# Reading a minibinder's interface with a response regulator

The binder covers a surface of helices and neighbouring loops on a response regulator from a Betaproteobacteria bacterium, where hydrophobic side chains lie among serines and charged groups. All structures and binding effects described here are computed predictions rather than measurements.

Target sequence: MPLRVLIADDDRDTATMLAMVLRDEGHELHTSLRGDEVLEACRLLRPDVVIVDINMPGMSGYAIARELRERHGTLAPLLIAISGVWTRTSDRMVGTAVGFDHYLLKPCEPKEVVRLIEPLRSGLGESGAA

Starting minibinder, 75 residues: MTKAEELKIKLKEAFKEASKDGDNSKGMAAALDVYLEHQKDPDLTEEEFKEVQKTFEKFKEELDELFERQARARQ

Predicted complex (target, then binder):
């Protein structure tokens, strides 16, 4: 059961490596290198998962998450934040405030991302989209 | 004063005011609001945008040191 995954990260190497692994797992991948394109990409693609770098040029990952949650609440895609600097307590507090479901440290192991989204693959095929 | 220096002052003030009752989550939410409004400023140059991002990252690091000390004191 393929998931639609949007990776928003201006680090091309990180985005390419993660996309390659997730595509090999059978998922549909789209990448955005600019924060200001992410919201439009979400409207057009309606991804199941959005993996977003916190510190993107043009628009921060926090602003993106807030916008996605304000527009559609809990029906928005699974939101995974990635950050090059892990600050556990503060990032959890900020992430909760804007609506991230998970926080990962770069470089994140692609297999950890696969495991994180795997329950959505099984459940999405049975329960349908909300 | 630079945009980043203005932000640092506003972040500290917002966090302190919103967390007066000891609720650090409210403090972080208020600081986040300040950061995101500051980042929307159309007069920011690309360099200032990056400095603003770094300033918020440093602010979070400083608060994490505080939170870690508070957690240990409660043990």
């Amino acid at each position: 059961m393929p998931l639609r995954v949007l990776i928003a990260d201006d680090d091309r190497d990180t985005a390419t490596m993660l996309a390659m692994v997730l595509r090999d797992e059978g998922h549909e991948l789209h990448t955005s290198l600019r924060g200001d394109e992410v919201l439009e990409a979400c409207r057009l693609l309606r991804p199941d998962v959005v993996i977003v770098d916190i510190n993107m040029p043009g628009m921060s990952g926090y602003a993106i998450a807030r916008e996605l949650r304000e527009r559609h609440g809990t029906l928005a895609p699974l939101l995974i934040a990635i950050s090059g600097v892990w600050t556990r307590t503060s990032d959890r507090m900020v992430g909760t405030a804007v609506g991230f479901d998970h926080y990962l440290l770069k470089p994140c192991e692609p297999k950890e991302v696969v495991r994180l989204i795997e329950p959505l693959r099984s459940g999405l095929g049975e329960s349908g989209a909300a | 004063m630079t945009k980043a220096e203005e932000l640092k002052i506003k972040l500290k003030e917002a966090f302190k005011e919103a967390s007066k009752d000891g609720d650090n989550s409210k403090g972080m939410a208020a600081a986040l609001d300040v950061y995101l409004e500051h980042q929307k400023d159309p007069d920011l140059t690309e360099e200032e945008f990056k400095e603003v991002q770094k300033t918020f990252e440093k602010f979070k690091e400083e608060l994490d040191e505080l939170f870690e000390r508070q957690a240990r004191a409660r043990q």

The binder's helix 2 faces target S60, Y62, R66 and V94, among others. Its helix 3 runs from the target's N55–M59 loop to the helix bearing T89, S90 and D91. Every replacement is in the binder, and each variant is built from, and compared with, the best design so far.

## L63→M

With L63→M introduced, predicted affinity rises, and the replacement is kept. Neither leucine nor the more flexible methionine makes steady target contact from this helix 3 position, so the contacts do not explain the gain.

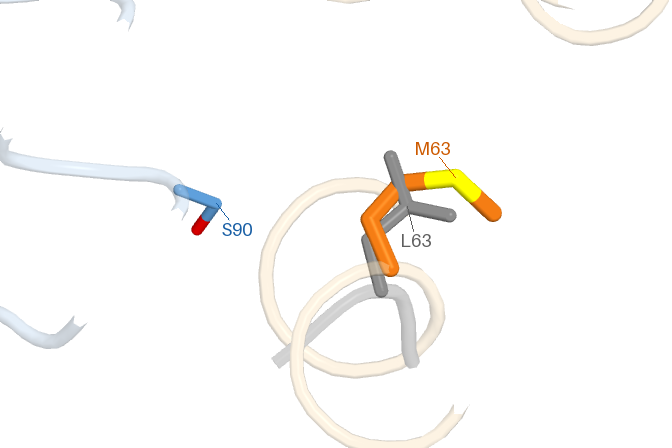
L63→M near target S90, with the old side chain gray, the new one orange and the target blue. These views use one predicted model apiece and draw its polar contacts as dashes; a bond that most other predictions lack is treated as absent in the text.

## Y35→D/F49→D

Y35→D/F49→D makes the binder bind far worse in the prediction. Beforehand, Y35 on helix 2 grazes target S60 and Y62, while F49 on helix 3 rests against target P57, G58 and M59. The variant cannot be placed reliably. Trading aromatic rings for short, charged groups probably costs packing, though neither replacement is isolated.

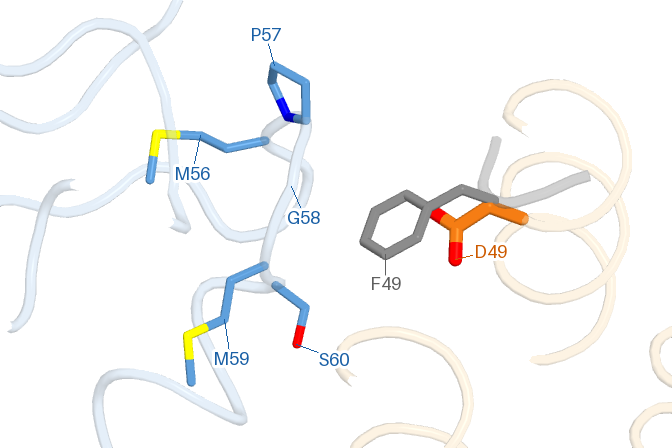
F49→D laid onto the earlier pose, beside target M56 through S60.

## Q39→E

The computed verdict on Q39→E is improved binding, and it carries forward. Glutamine on helix 2 already hydrogen-bonds to target S60. Glutamate keeps that bond, adds one to the serine's backbone and packs against the residue. A carboxylate can accept hydrogen bonds from both a hydroxyl and a backbone NH, which plausibly suits this loop.

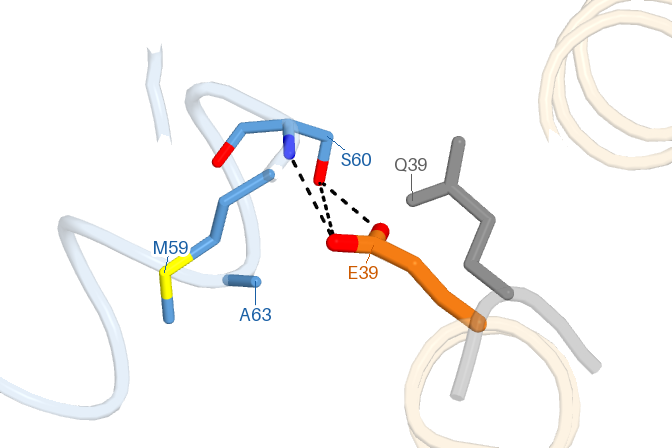
Q39→E beside target M59, S60 and A63.

## E57→P

If E57→P goes ahead, the best design so far is expected to remain much the better binder. Glutamate on helix 3 hydrogen-bonds to target N55, despite lying near the like charge of target D91. Proline makes no lasting contact, and binder K60 loses its backbone hydrogen bond with target S90. Proline may also distort the helix.

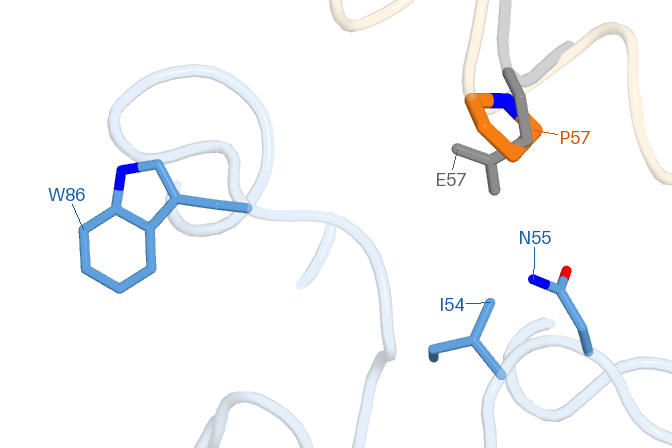
E57→P with target I54, N55 and W86.

## M28→L/D64→L

With M28→L/D64→L, modelled affinity falls sharply. On helix 2, L28 retains methionine's contacts with target S90 and M93 but misses V94. On helix 3, L64 gives up aspartate's hydrogen bonds to target S90 and its packing against R88 and S90, merely brushing target W86.

Binder N24 also loses target M93, and binder K60 loses target S90, although binder E46 gains a salt bridge with target R34. Either replacement could drive the decline.

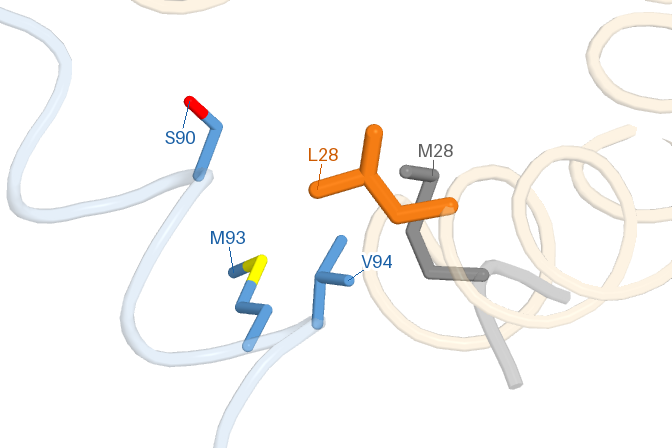
M28→L with target S90, M93 and V94.

## Y35→F/D64→Y

Y35→F/D64→Y leaves predicted binding about the same and is not kept. F35 settles against target S60, which tyrosine only skims. Y64 still packs against target R88 but loses the hydrogen bonds to S90. Binder K60 shifts its packing from target S90 to D91, and binder F67 leaves target T89. The aspartate's bonds thus appear dispensable here, although F35 may be compensating.

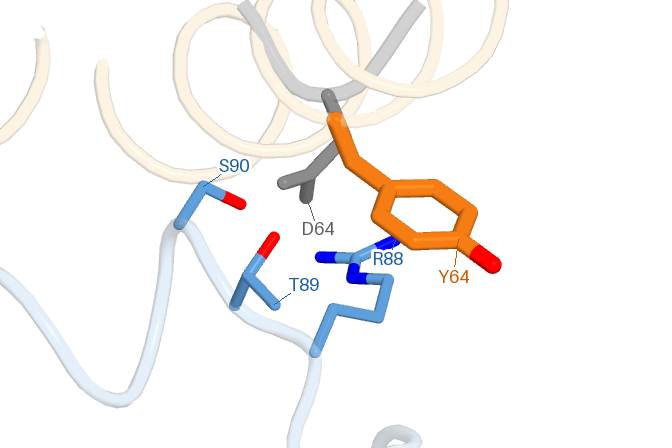
D64→Y with target R88, T89 and S90.

## D64→P

The verdict on D64→P is reduced predicted binding. The contacts with target R88 and S90 disappear, and nothing steady replaces them. Since the tyrosine-bearing variant manages without the hydrogen bonds, lost packing or proline's poor fit in a helix may contribute.

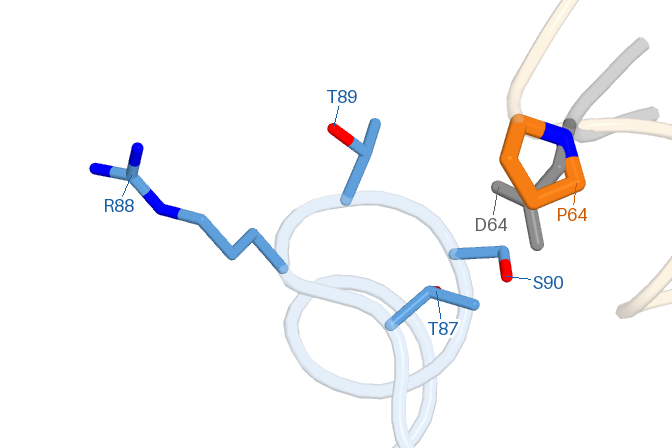
D64→P beside target T87 through S90.

## L32→W/E39→S

Adopting L32→W/E39→S would give a predicted binder far weaker than the best design so far. L32 on helix 2 nestles against target Y62, V94 and V98, while E39 bonds to target S60. The variant has no dependable bound arrangement. Tryptophan may crowd the hydrophobic patch and serine may fall short of the loop, but their effects cannot be separated here.

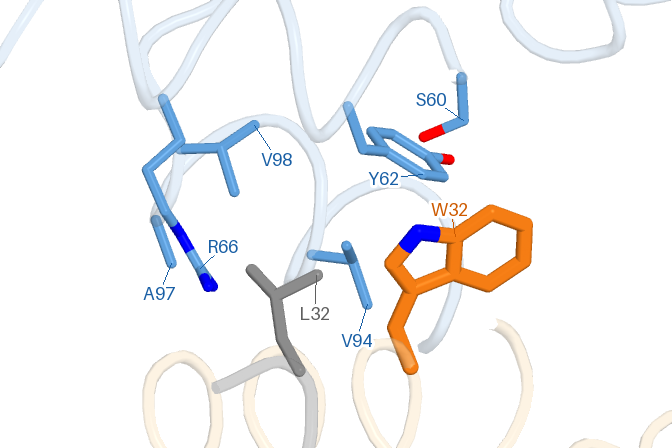
L32→W among target Y62, R66, V94 and V98.

## S25→A/E39→S

With S25→A/E39→S in place, computed affinity falls. A25 on helix 2 packs against target M93, which serine only grazes, but S39 loses glutamate's hydrogen bonds and hardly reaches target S60. Binder Y35 gains packing against that serine, and binder E46 pairs with target R34. The lost bonds are a plausible cause, though A25 is never tested alone.

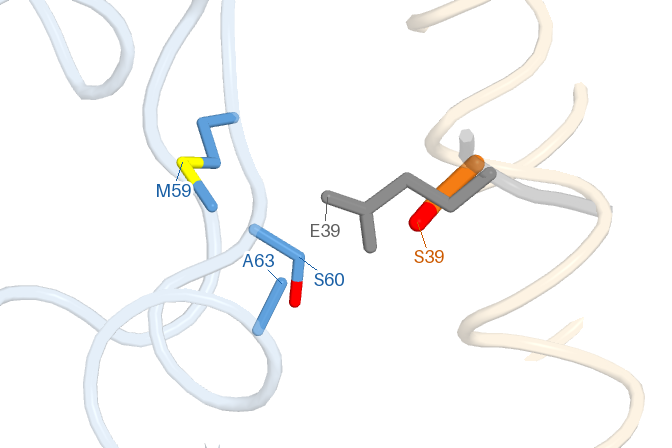
E39→S beside target M59, S60 and A63.

## D33→E

D33→E makes little difference to modelled binding, so D33 stays. Both acids form a salt bridge from helix 2 to target R66, suggesting that the flexible arginine accommodates either length.

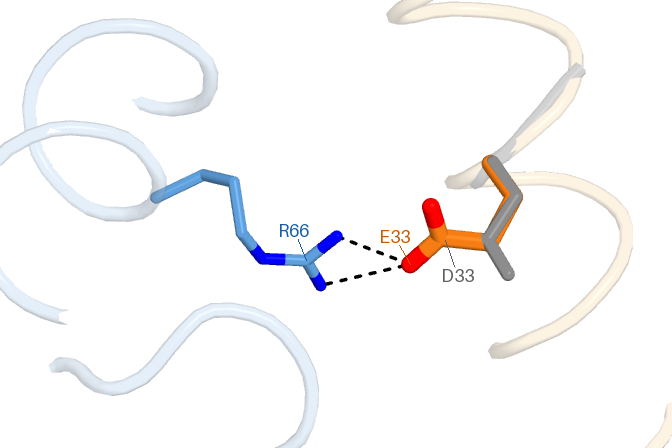
D33→E with target R66.

## N24→G

For N24→G, the predicted verdict is essentially unchanged binding, and N24 stays. Asparagine on helix 2 leans against target M93, whereas glycine scarcely meets it. That contact seems to contribute little.

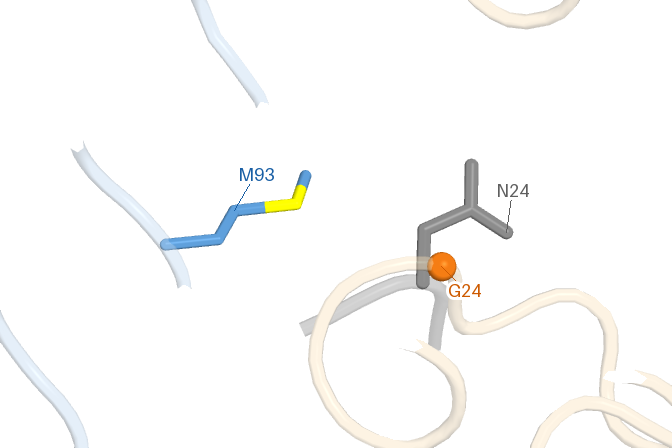
N24→G with target M93.

## L32→E

If L32→E is made, the best design so far remains the better predicted binder by a wide margin. Leucine's fit against target Y62, V94 and V98 gives way to a complex that cannot be modelled with confidence. Burying a carboxylate there would strip away its water with little in return, a likely reason for the loss.

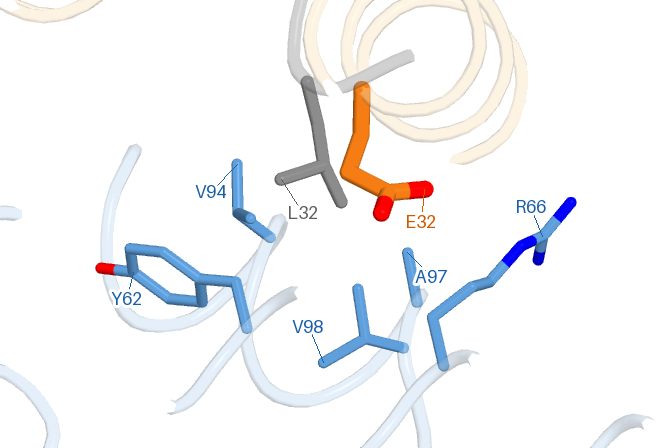
L32→E among target Y62, R66, V94 and V98.

## L32→D/K60→L

With L32→D/K60→L introduced, predicted affinity drops steeply. D32 keeps target V94 and gains a salt bridge with R66, but loses Y62 and V98. On helix 3, L60 packs against target Y62 and S90 and retains the backbone hydrogen bond, while forfeiting lysine's hydrogen bond to Y62 and salt bridge with D91. Binder E57 no longer sits near target D91. Neither that relief nor the new salt bridge appears to offset the combined losses.

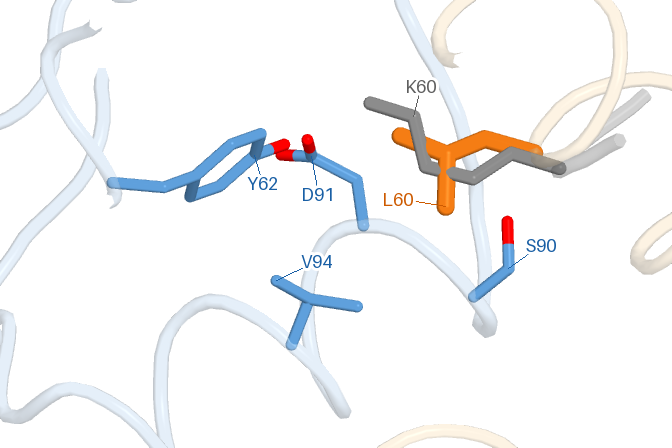
K60→L with target Y62, S90, D91 and V94.

## L32→H/L36→V

L32→H/L36→V makes computed binding far worse. These helix 2 leucines share target Y62, with L32 also covering target V94 and V98, and L36 covering target A63 and R66. No trustworthy placement emerges for the variant. Polar histidine and shorter, branched valine could each disrupt this continuous packing.

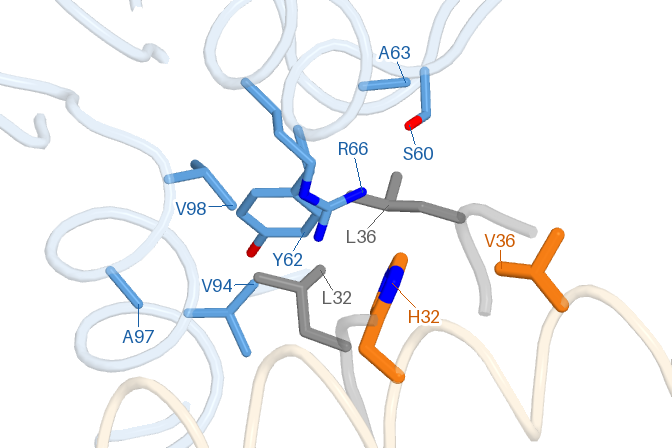
L32→H/L36→V with target Y62, A63, R66, V94 and V98.

## E39→I

The modelled verdict on E39→I is reduced binding. Isoleucine still packs against target S60, now joined by binder Y35, but its side chain cannot form glutamate's hydrogen bonds. Together with the glutamine and serine results, this suggests that hydrogen bonding matters here beyond simple contact.

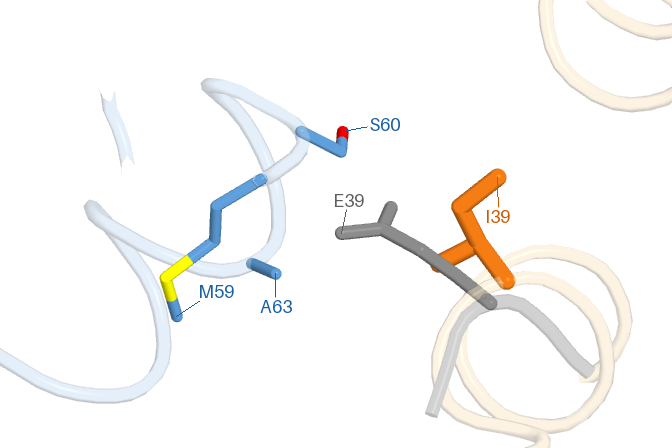
E39→I beside target M59, S60 and A63.

## K60→E

Should K60→E go ahead, the best design so far is expected to stay the better binder. Glutamate preserves the hydrogen bond to target Y62 but loses target S90 and turns the salt bridge with target D91 into a meeting of like charges. Binder N24 also loses target M93, while binder E57 is no longer near D91. The charge reversal probably contributes to the decline.

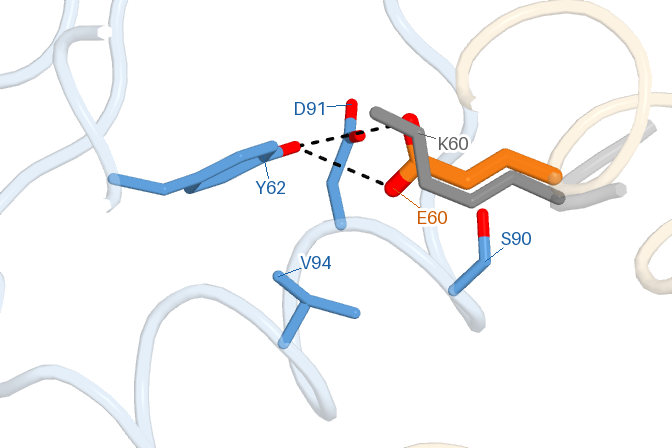
K60→E with target Y62, S90, D91 and V94.

## F49→I

With F49→I, expected affinity falls a long way. Phenylalanine lies against target G58 and M59, whereas the isoleucine variant finds no convincing position on the target. Hydrophobicity alone seems insufficient, perhaps because a flat ring fits better over the backbone that glycine leaves exposed.

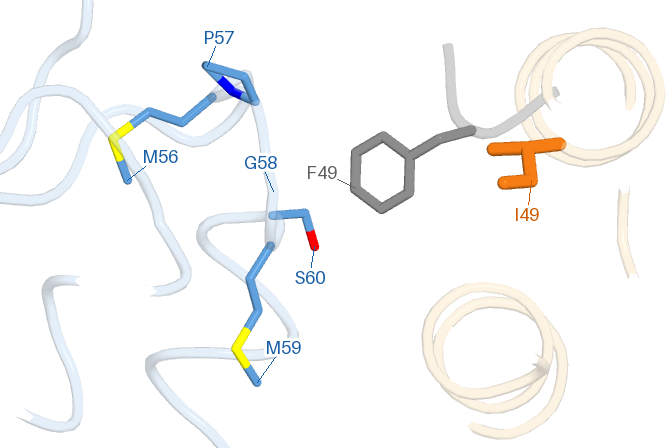
F49→I beside target M56 through S60.

## F49→H

F49→H is predicted to make the binder bind far worse. Histidine fails to maintain the contacts with target G58 and M59. Binder M28, Q53 and F56 also lose packing against target V94, N55 and Y62, respectively. Its smaller, more polar ring apparently cannot stand in for phenylalanine, which may help seat the whole interface.

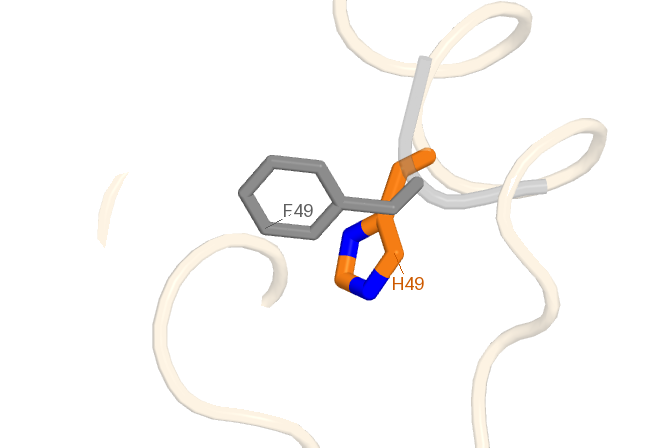
F49→H, with the old binder laid onto the new pose and no target residue close enough to draw.

## V52→L/R74→A

The verdict on V52→L/R74→A is improved predicted binding, and both replacements are kept. Neither helix 3 position contacts the target steadily, before or after. Leucine generally favors helices more than valine does, but the contacts do not explain the gain, and neither replacement can be credited alone.

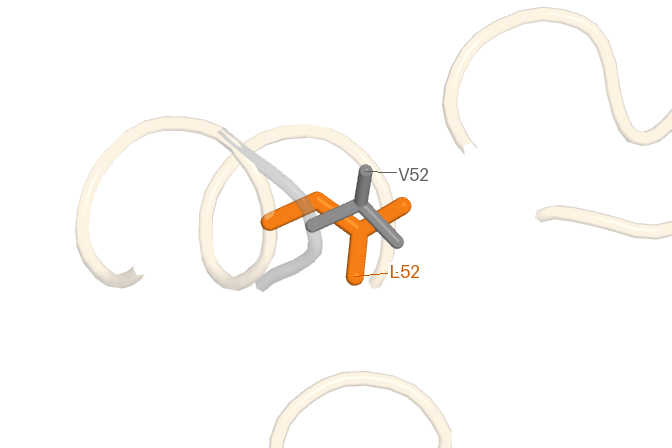
V52→L, with no target residue close enough to draw.

## The final design

The overall best design carries Q39→E/V52→L/L63→M/R74→A. It is predicted to bind far better than the start, and its interface is modelled with confidence.

Final sequence: MTKAEELKIKLKEAFKEASKDGDNSKGMAAALDVYLEHEKDPDLTEEEFKELQKTFEKFKEEMDELFERQARAAQ

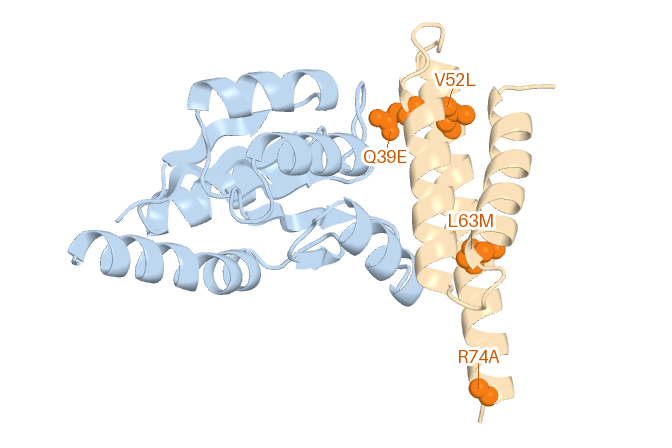
The final complex, with the target pale blue, the binder pale orange and side chains that differ from the start as orange spheres.

## What this target wants from a binder

The predictions favor two hydrophobic anchors: leucine at binder position 32 against target Y62, V94 and V98, and phenylalanine at binder position 49 against the target's P57–M59 loop. Binder M28 and L36 extend the packing, although neither is tested alone.

Around these, they favor binder E39 hydrogen-bonding to target S60 and a positive K60 facing target D91. Either acid serves at binder position 33, opposite target R66. Binder position 24 tolerates glycine, and positions without steady target contact can also improve predicted binding.

They argue against charged, polar or oversized replacements for binder L32, smaller or more polar substitutes for F49, removing E39's hydrogen bonds, reversing K60's charge, and placing proline at position 57 or 64 of helix 3.